The starting design was an antibody Fv that sat across two helical stretches, and the loop between them, of a DUF465 domain-containing protein from Bacillota. All structures and binding outcomes here were computed, and none was measured.

Target: MDNQLYNQIKAVHEQYIKEQNRLEDEIDRLRREIVCLDNEDEIEALNKLVRIDDIKRKMVVEFIHSLDKIVEQ

Starting design: VH: QVQLQQSGPRLVRPSQTLSLTCAISGDSISSDVYIWSWIRQSPSRGLEWLGRTALFSTWANEYAVSVKSRITVNPDTSRNQFTLQLNSVTPEDTALYYCARSWLTEAPTAFDYWGQGTLVTVSS VL: QSALTQPASVSGSPGQSITISCTGTSSVFGNKKAVTWYQQHPDKAPKVLLYYVSKRASGVSSRFSGSKSGNTASLTISGLQAEDQADYHCSSRDSSKNPVFGGGTKLTVL

Folding the sequences together gives this model.
């Protein structure tokens, strides 16, 4: 793998690590808000957002692992 | 089957630290769907929530204002348990102590599993 | 001092219906849905009966029902039985969003 292609892959890898961190922070923010709520409609709405973000986070993690394996060769 | 099993000394001298342990079986303390609380009961104050730990991105604690300066609740993931430490105890801390579980986002204040209770007497 | 006020005791005869009240001190309680009821027999830990005002916990008889109107939540036990003799606690949240319990109600079955 030449250095130009390697550097491009590392840049994409960094972007996905940033997205993983953003999703983890958002999930944490939502769960901290939910714990303080007393309205079950608001709780359900925010729980749906947490589930969506968790699915996105798992997909991003799998993609990061795939990039790691390509780079390790 | 989820069970909460309590242990710890039943007699503590004034000014010392009250330490209790709650061992969890049938579930994991590291599950991010639960809250792990300590609650006590006395004839003069009834049921009184003391504090809890819960796993968000990291372990986070909340404590009742009445004990906030003296209390620590710690998870121990390697032993699947959590602990209560209450410093500088007085006879007013004499009570029946419970550990209890609730649901972090579904029902944070509905305690569905309780330990068996530990009567702690603070006396000289 | 408790933000939730319960009567100290209530009584009823087998087969009757009884109601235990839990009254909050502010209009904030009127909008709250995080109201939980517990049954506690002597020398036992509390057992959750109802949460979110009226939702029954798993395995709880339909004889137990809950409602809330204004600043008062109510637990109703229909078809009263001897084993219902126990202490009953309501709970909700204080101003810091932390759990708070009512003073408890001793139910005597005559």
């Amino acid at each position: 793998m030449d250095n130009q292609l390697y550097n491009q892959i590392k840049a994409v890898h960094e972007q996905y690590i940033k997205e993983q961190n953003r999703l983890e922070d958002e999930i944490d923010r939502l769960r901290r808000e939910i714990v303080c709520l007393d309205n079950e409609d608001e709780i359900e709405a925010l729980n749906k957002l947490v589930r969506i973000d968790d699915i996105k986070r798992k997909m991003v993690v799998e993609f990061i692992h795939s990039l790691d394996k390509i780079v390790e060769q | 089957q989820v069970q909460l099993q309590q242990s710890g000394p039943r007699l503590v001298r004034p000014s010392q630290t009250l330490s209790l342990t709650c061992a969890i079986s049938g579930d994991s303390i590291s599950s991010d769907v639960y809250i792990w609380s300590w609650i006590r009961q006395s004839p003069s104050r009834g049921l009184e929530w003391l504090g809890r730990t819960a796993l968000f991105s990291t372990w986070a604690n909340e404590y009742a204002v009445s004990v906030k300066s003296r209390i620590t609740v710690n998870p121990d993931t390697s032993r699947n348990q959590f602990t209560l430490q209450l410093n500088s105890v007085t006879p007013e801390d004499t009570a029946l102590y419970y550990c209890a579980r609730s649901w972090l986002t579904e029902a944070p204040t509905a305690f569905d599993y309780w330990g068996q209770g530990t009567l702690v007497t603070v006396s000289s | 001092q408790s933000a939730l006020t319960q009567p100290a005791s209530v009584s009823g005869s087998p087969g009757q219906s009884i109601t235990i009240s839990c009254t909050g001190t502010s209009s904030v309680f009127g909008n709250k849905k995080a109201v939980t009821w517990y049954q506690q027999h002597p020398d036992k830990a509390p057992k959750v009966l109802l949460y979110y005002v009226s939702k029954r916990a798993s395995g709880v008889s339909s004889r137990f029902s809950g409602s809330k109107s204004g600043n008062t939540a109510s637990l109703t036990i229909s078809g009263l039985q001897a084993e219902d003799q126990a202490d009953y606690h309501c709970s909700s949240r204080d101003s810091s969003k932390n759990p708070v319990f009512g003073g408890g109600t001793k139910l005597t079955v005559l």

Binder residues carry HC or LC for the heavy or light chain, numbered sequentially along each; unprefixed residues belong to the target. HC Phe56 and HC Leu104 lay against Arg31 and Val35 on one helix, while HC Thr105 hydrogen-bonded to Asn47 on the other. LC Lys32 and LC Arg93 formed salt bridges with Asp38 in the loop, LC Lys55 paired with Glu40, and LC Tyr52 rested on Ile43.

Between the start and the mutant HC Ile35Leu + HC Leu104Ile + LC Ala57Pro + LC Lys97Thr, the better predicted binder was the start, which remained the incumbent. Only HC Leu104 had made substantial contact, with Arg31 and Val35. The mutant could not be placed reliably, so its contacts offered no explanation.

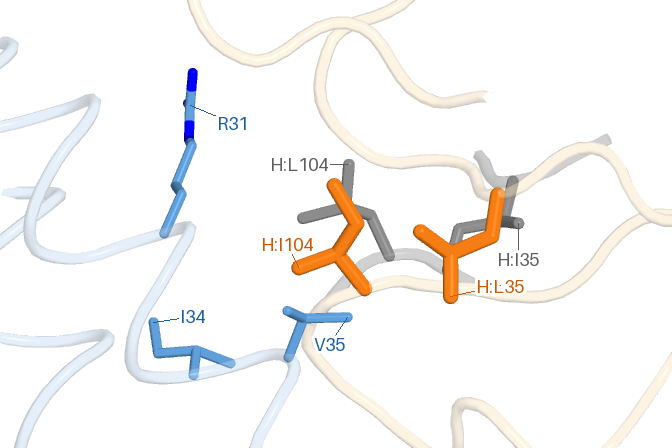
HC Leu104Ile and HC Ile35Leu near Arg31, Ile34 and Val35, with old side chains gray, new ones orange and target residues blue. Each close-up shows one of several predicted models, with close polar atoms joined by dashes; the text counts only contacts that most of the models share.

HC Asp32Ser + HC Leu104Ile rendered the design a weaker predicted binder. HC Asp32 had leaned on Arg31 and held it through a backbone hydrogen bond, and HC Leu104 had touched the same arginine. With no dependable model of the mutant, the two edits could not be told apart.

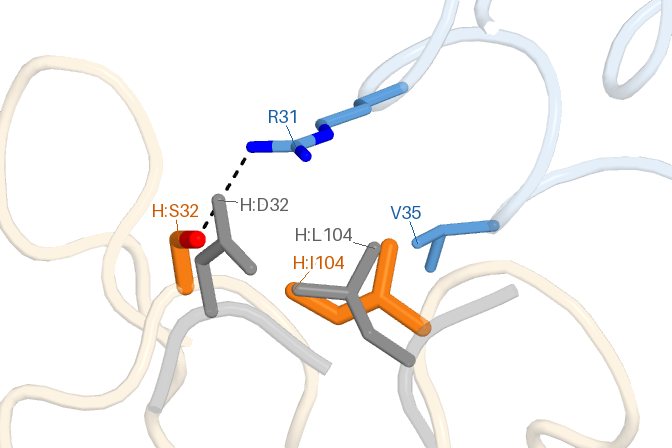
HC Leu104Ile and HC Asp32Ser beside Arg31 and Val35.

With HC Phe56Gln + HC Ser57Gly + HC Thr58Ile, predicted binding went down. The HC Phe56 ring had covered Arg31, Arg32 and Val35, and the HC Ser57 backbone had bonded to Asp28. The new arrangement was uncertain, but glutamine would plausibly cover a valine and two arginine stems less well.

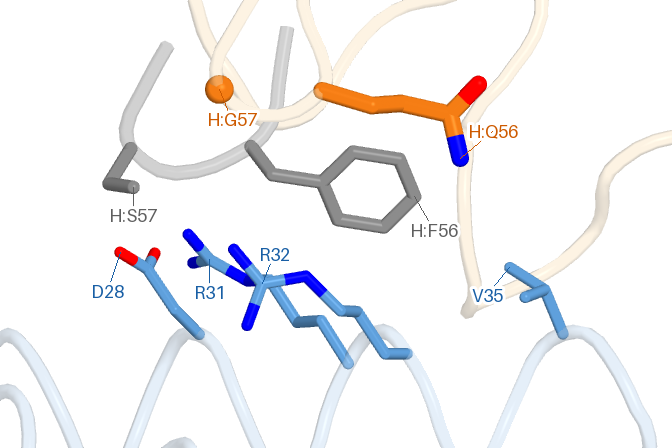
HC Phe56Gln and HC Ser57Gly with Asp28, Arg31, Arg32 and Val35.

The computed interface of LC Ala34Glu + LC Tyr52Ile + LC Lys55His + LC Arg93Tyr was likely worse than the incumbent's. The edits removed the ring on Ile43 and salt-bridge partners of Glu40 and Asp38, and put an acid near Asp38. No clear binding mode emerged, perhaps because the light chain no longer complemented this acidic patch.

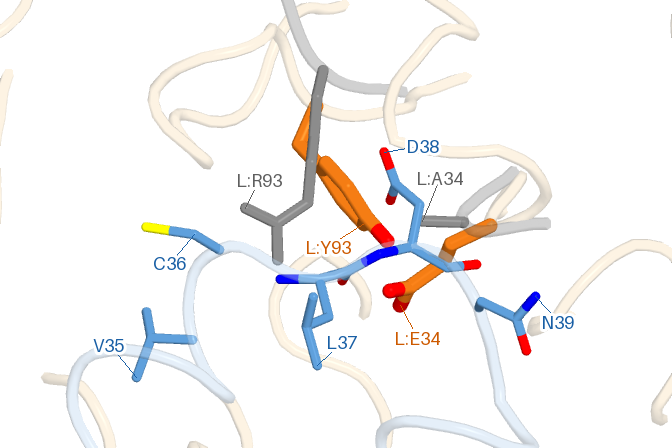
LC Arg93Tyr and LC Ala34Glu, overlaid on the earlier design's pose, with Val35 through Asn39.

After HC Asp32Gly + LC Lys33Thr, the design was predicted to bind tighter, and it became the incumbent. HC Gly32 kept the backbone bond to Arg31. Where LC Lys33 had only grazed Asp38 and Glu40, the threonine bonded through its backbone to Asn39 and the Asp38 main chain, and also bonded to the Glu40 main chain. That network may explain the gain, though neither edit was tested alone.

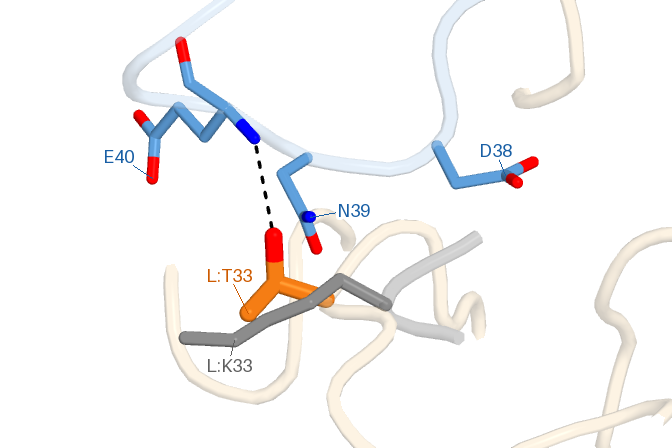
LC Lys33Thr beside Asp38, Asn39 and Glu40.

The mutant bearing HC Ser31Asn + HC Leu104Ile + LC Lys97Asn was predicted to engage the target far less tightly than the incumbent. It altered the contact with Arg31 and Val35 and removed a salt bridge that LC Lys97 by then made with Asp38. Its placement was too doubtful to show which mattered.

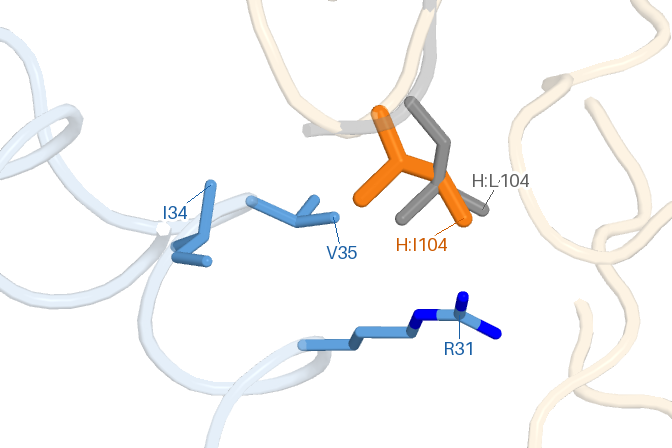
HC Leu104Ile with Arg31, Ile34 and Val35.

Of the incumbent and HC Gly32Thr + HC Phe56Asp + HC Thr105Ile + LC Lys97Leu, the incumbent was by far the better predicted binder. The mutant found no convincing fit. It lacked the ring over Val35, the hydroxyl at Asn47 and one charge facing Asp38, any of which could have been costly.

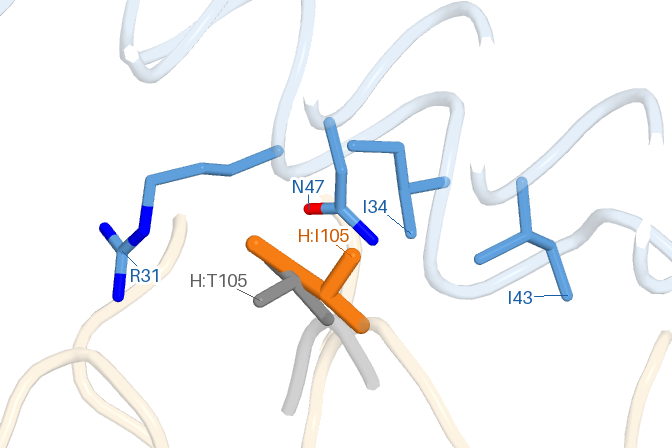
HC Thr105Ile, overlaid on the earlier design's pose, with Arg31, Ile34, Ile43 and Asn47.

HC Arg52Ala + HC Ser57Arg + HC Leu104Lys + LC Tyr52Asn made the modelled binding weaker. HC Ser57 had hydrogen-bonded to Asp28, and LC Tyr52 had covered Glu40 and Ile43. The new contacts were unresolved, but a lysine replacing HC Leu104 would presumably suit neither the positive Arg31 nor the nonpolar Val35.

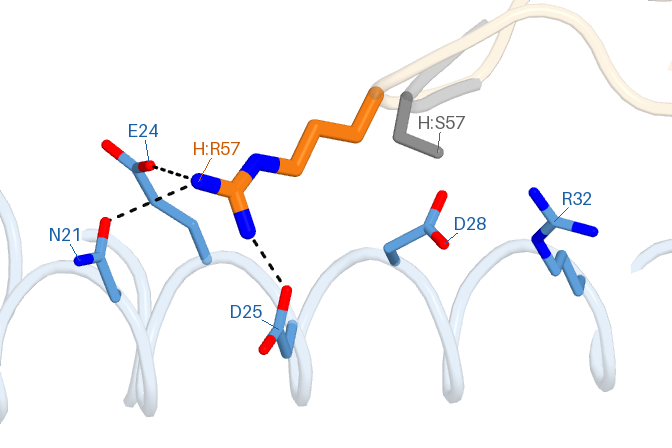
HC Ser57Arg near Glu24, Asp25, Asp28 and Arg32.

With HC Val33Glu + HC Ala60Glu + HC Thr105Glu + LC Ala34Val, predicted binding went up, and all four edits were carried forward. HC Glu60 turned a glancing contact with Arg32 into a salt bridge. HC Glu105 bridged to Arg31, giving up Ile34 and the side-chain bond to Asn47 while keeping the backbone one. HC Glu33 made no lasting contact, and LC Val34 held Asp38 as alanine had. Elsewhere, LC Lys55 gained a bridge to Glu44, LC Lys32 lost its bridge to Asp38, and HC Ser57 lost a bond to Asp28. Pairing acids with the target's arginines probably outweighed those losses.

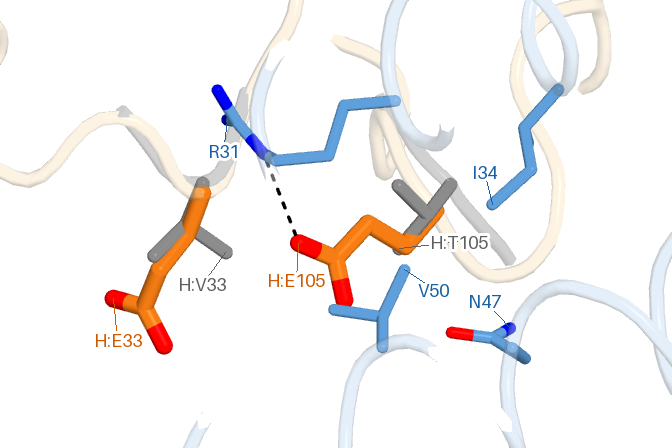
HC Thr105Glu and HC Val33Glu with Arg31, Ile34, Asn47 and Val50.

The computed interface of HC Glu105Ile + HC Glu106Ser + LC Tyr52Phe + LC Arg93Phe was far worse than the incumbent's. The heavy-chain edits broke salt bridges to Arg31 and Arg51, leaving HC Ile105 merely resting on Asn47. LC Phe93 lay against Leu37 and Asp38 without the arginine's bridge to Asp38 or its bonds to the Val35 and Leu37 backbone. LC Phe52 kept the tyrosine's contacts, so the lost polar interactions seemed the likelier cause.

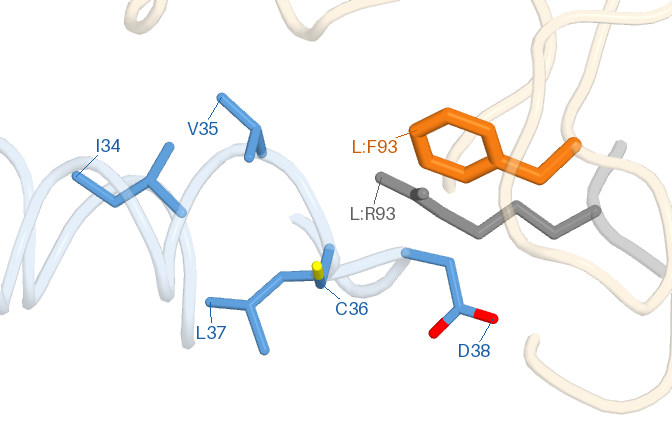
LC Arg93Phe beside Ile34 through Asp38.

After HC Phe56Asp + HC Pro108Tyr + LC Tyr52Phe, the design was expected to bind far more loosely. HC Phe56 and HC Pro108 had both pressed on Val35. No trustworthy complex resulted; a charge in place of one and a bulky ring in place of the other may have spoiled that nonpolar fit.

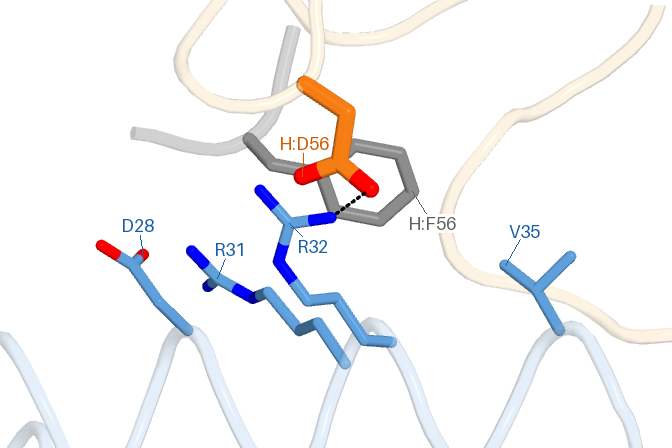
HC Phe56Asp with Asp28, Arg31, Arg32 and Val35.

The mutant bearing HC Ser57Gly + HC Glu105Leu + LC Asn31Asp was predicted to engage more tightly, and it took over as incumbent. HC Leu105 traded the Arg31 bridge for packing against Asn47 and Val50, retaining the backbone bond to Asn47. HC Gly57 still held Asp28, and as the serine's bond to Arg32 went, the HC Phe56 backbone gained one. LC Asp31 only brushed Asn39, as before, and LC Lys55 let go of Glu44. The added nonpolar contact may have paid for the lost bridges.

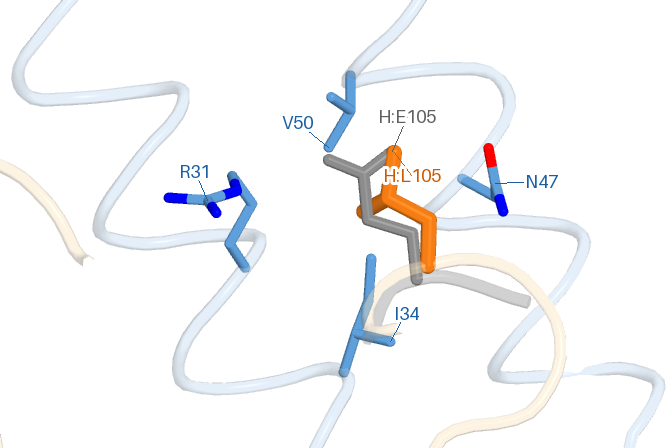
HC Glu105Leu among Arg31, Ile34, Asn47 and Val50.

Between the incumbent and HC Leu55Tyr + LC Asp31Glu + LC Lys97Thr + LC Asn98Leu, the prediction favored the incumbent. HC Tyr55 preserved the backbone bond to Arg31, while LC Glu31 and LC Leu98 stayed off the target. Asp38 lost its bridges from both LC Lys97 and the unedited LC Arg93, and LC Thr33 lost its bond to Asn39, suggesting a generally slacker hold on the loop.

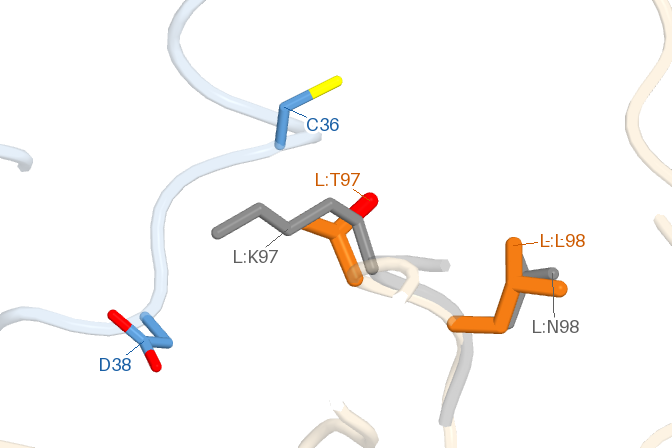
LC Lys97Thr and LC Asn98Leu near Cys36 and Asp38.

HC Leu104Ile + HC Leu105Glu + HC Thr109His + LC Lys97Asn rendered the design a stronger predicted binder, and the set was kept. HC Ile104 added Ile34 and a backbone bond to Asn47 to the leucine's contacts. HC Glu105 left Val50 and this time bridged to Arg51, which HC Glu106 released. HC His109 reached Val35 and bonded to the Leu37 backbone, where threonine had made no stable contact. HC Pro108 shifted from Val35 to Ile34 and Ile43, while the LC Lys97 bridge to Asp38 and the HC Leu55 bond to Arg31 disappeared. HC Leu104Ile and LC Lys97Asn had both appeared in losing mutants, so the gain probably came from this heavy-chain loop resettling as a whole.

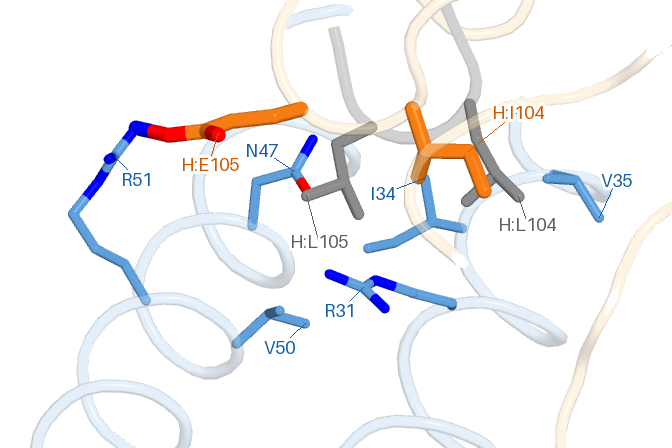
HC Leu104Ile and HC Leu105Glu with Arg31, Ile34, Val35, Asn47 and Arg51.

With HC Ser31Lys + HC Phe56Val + HC Gly57Ala + LC Lys32Gln, predicted binding fell sharply. The mutant could not be positioned with confidence. Valine is nonpolar but probably too short to span Arg31, Arg32 and Val35 as the ring had, and a new lysine near Arg31 may have added repulsion.

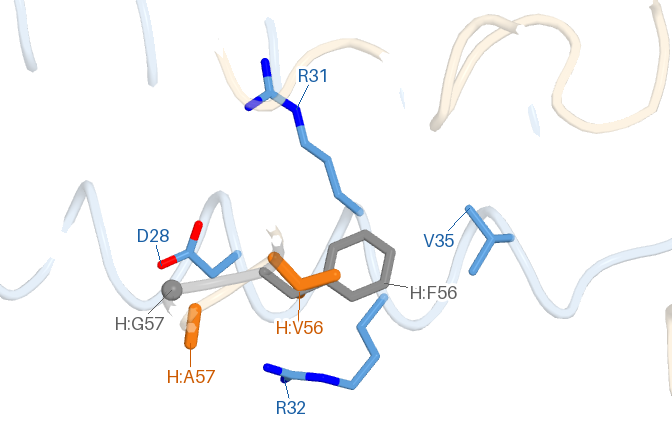
HC Phe56Val and HC Gly57Ala, overlaid on the earlier design's pose, with Asp28, Arg31, Arg32 and Val35.

The modelled interface of HC Phe56Gln + HC His109Glu + LC Lys32His + LC Tyr52Val was much poorer than the incumbent's. The edits removed rings from Val35 and Ile43 and changed a neighbor of Asp38. Lost packing on both helices was a reasonable guess, but there was no reliable structure to confirm it.

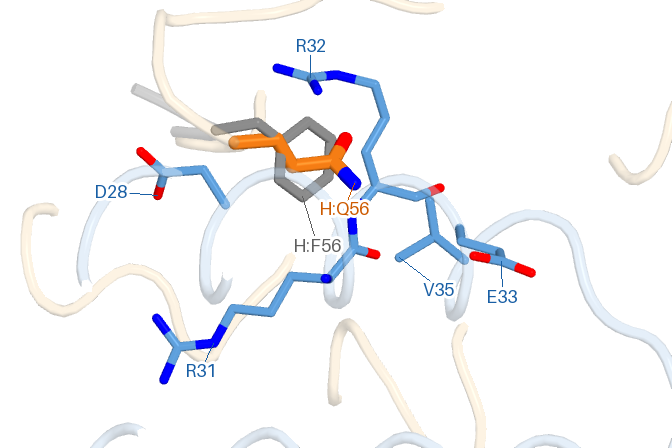
HC Phe56Gln, overlaid on the earlier design's pose, with Asp28, Arg31, Arg32 and Val35.

After HC Gly32Ser + LC Tyr52Leu, the design was predicted to bind much more loosely. HC Ser32 bonded to Arg31 through its side chain instead of its backbone. LC Leu52 kept Glu40 but touched Glu44 in place of Ile43. HC His109 also came off Val35, although LC Asn97 gained a bond to the Cys36 backbone. Poorer cover of the nonpolar residues may have been responsible, but the edits were not separated.

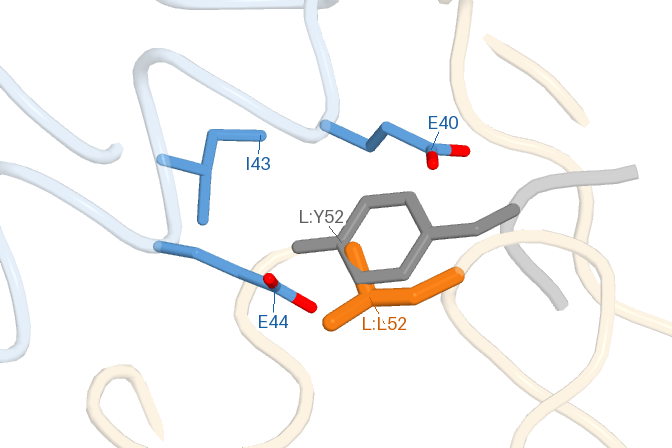
LC Tyr52Leu beside Glu40, Ile43 and Glu44.

The best design overall was the one produced by HC Leu104Ile + HC Leu105Glu + HC Thr109His + LC Lys97Asn. It had a confidently modelled interface and was predicted to bind far better than the start, from which it differed by HC Asp32Gly + HC Val33Glu + HC Ser57Gly + HC Ala60Glu + HC Leu104Ile + HC Thr105Glu + HC Thr109His + LC Asn31Asp + LC Lys33Thr + LC Ala34Val + LC Lys97Asn.

Final design: VH: QVQLQQSGPRLVRPSQTLSLTCAISGDSISSGEYIWSWIRQSPSRGLEWLGRTALFGTWENEYAVSVKSRITVNPDTSRNQFTLQLNSVTPEDTALYYCARSWIEEAPHAFDYWGQGTLVTVSS VL: QSALTQPASVSGSPGQSITISCTGTSSVFGDKTVVTWYQQHPDKAPKVLLYYVSKRASGVSSRFSGSKSGNTASLTISGLQAEDQADYHCSSRDSSNNPVFGGGTKLTVL

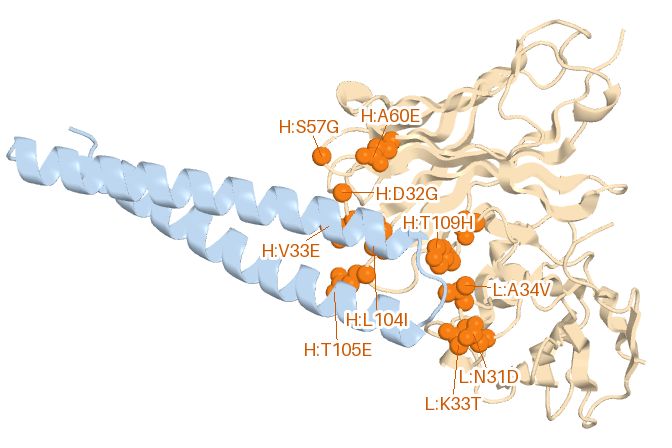
The final complex, with the target pale blue, the binder pale orange and side chains that differ from the start as orange spheres.

Because edits always came in groups, the preferences at single positions are inferences. The predictions favored nonpolar cover over Ile34, Val35, Ile43 and the stems of Arg31 and Arg32, supplied by rings at HC Phe56, HC His109 and LC Tyr52, together with HC Ile104 and HC Pro108. Around that core they favored complementary charge: HC Glu60 and HC Glu105 facing Arg32 and Arg51, and LC Arg93 and LC Lys55 facing Asp38 and Glu40. HC position 105 also accepted leucine, which kept the same backbone bond to Asn47. Compact residues served where the main chain did the bonding, with HC Gly32 and HC Gly57 on the helix and LC Thr33 and LC Val34 along the loop.

The predictions disfavored every mutant that replaced HC Phe56, LC Tyr52 or LC Arg93, as well as those that put isoleucine at HC position 105 or new positive charge near Arg31 and Arg32. They also argued against discarding an edit for having lost in company, since HC Ser57Gly, HC Leu104Ile and LC Lys97Asn all did so before entering the best design.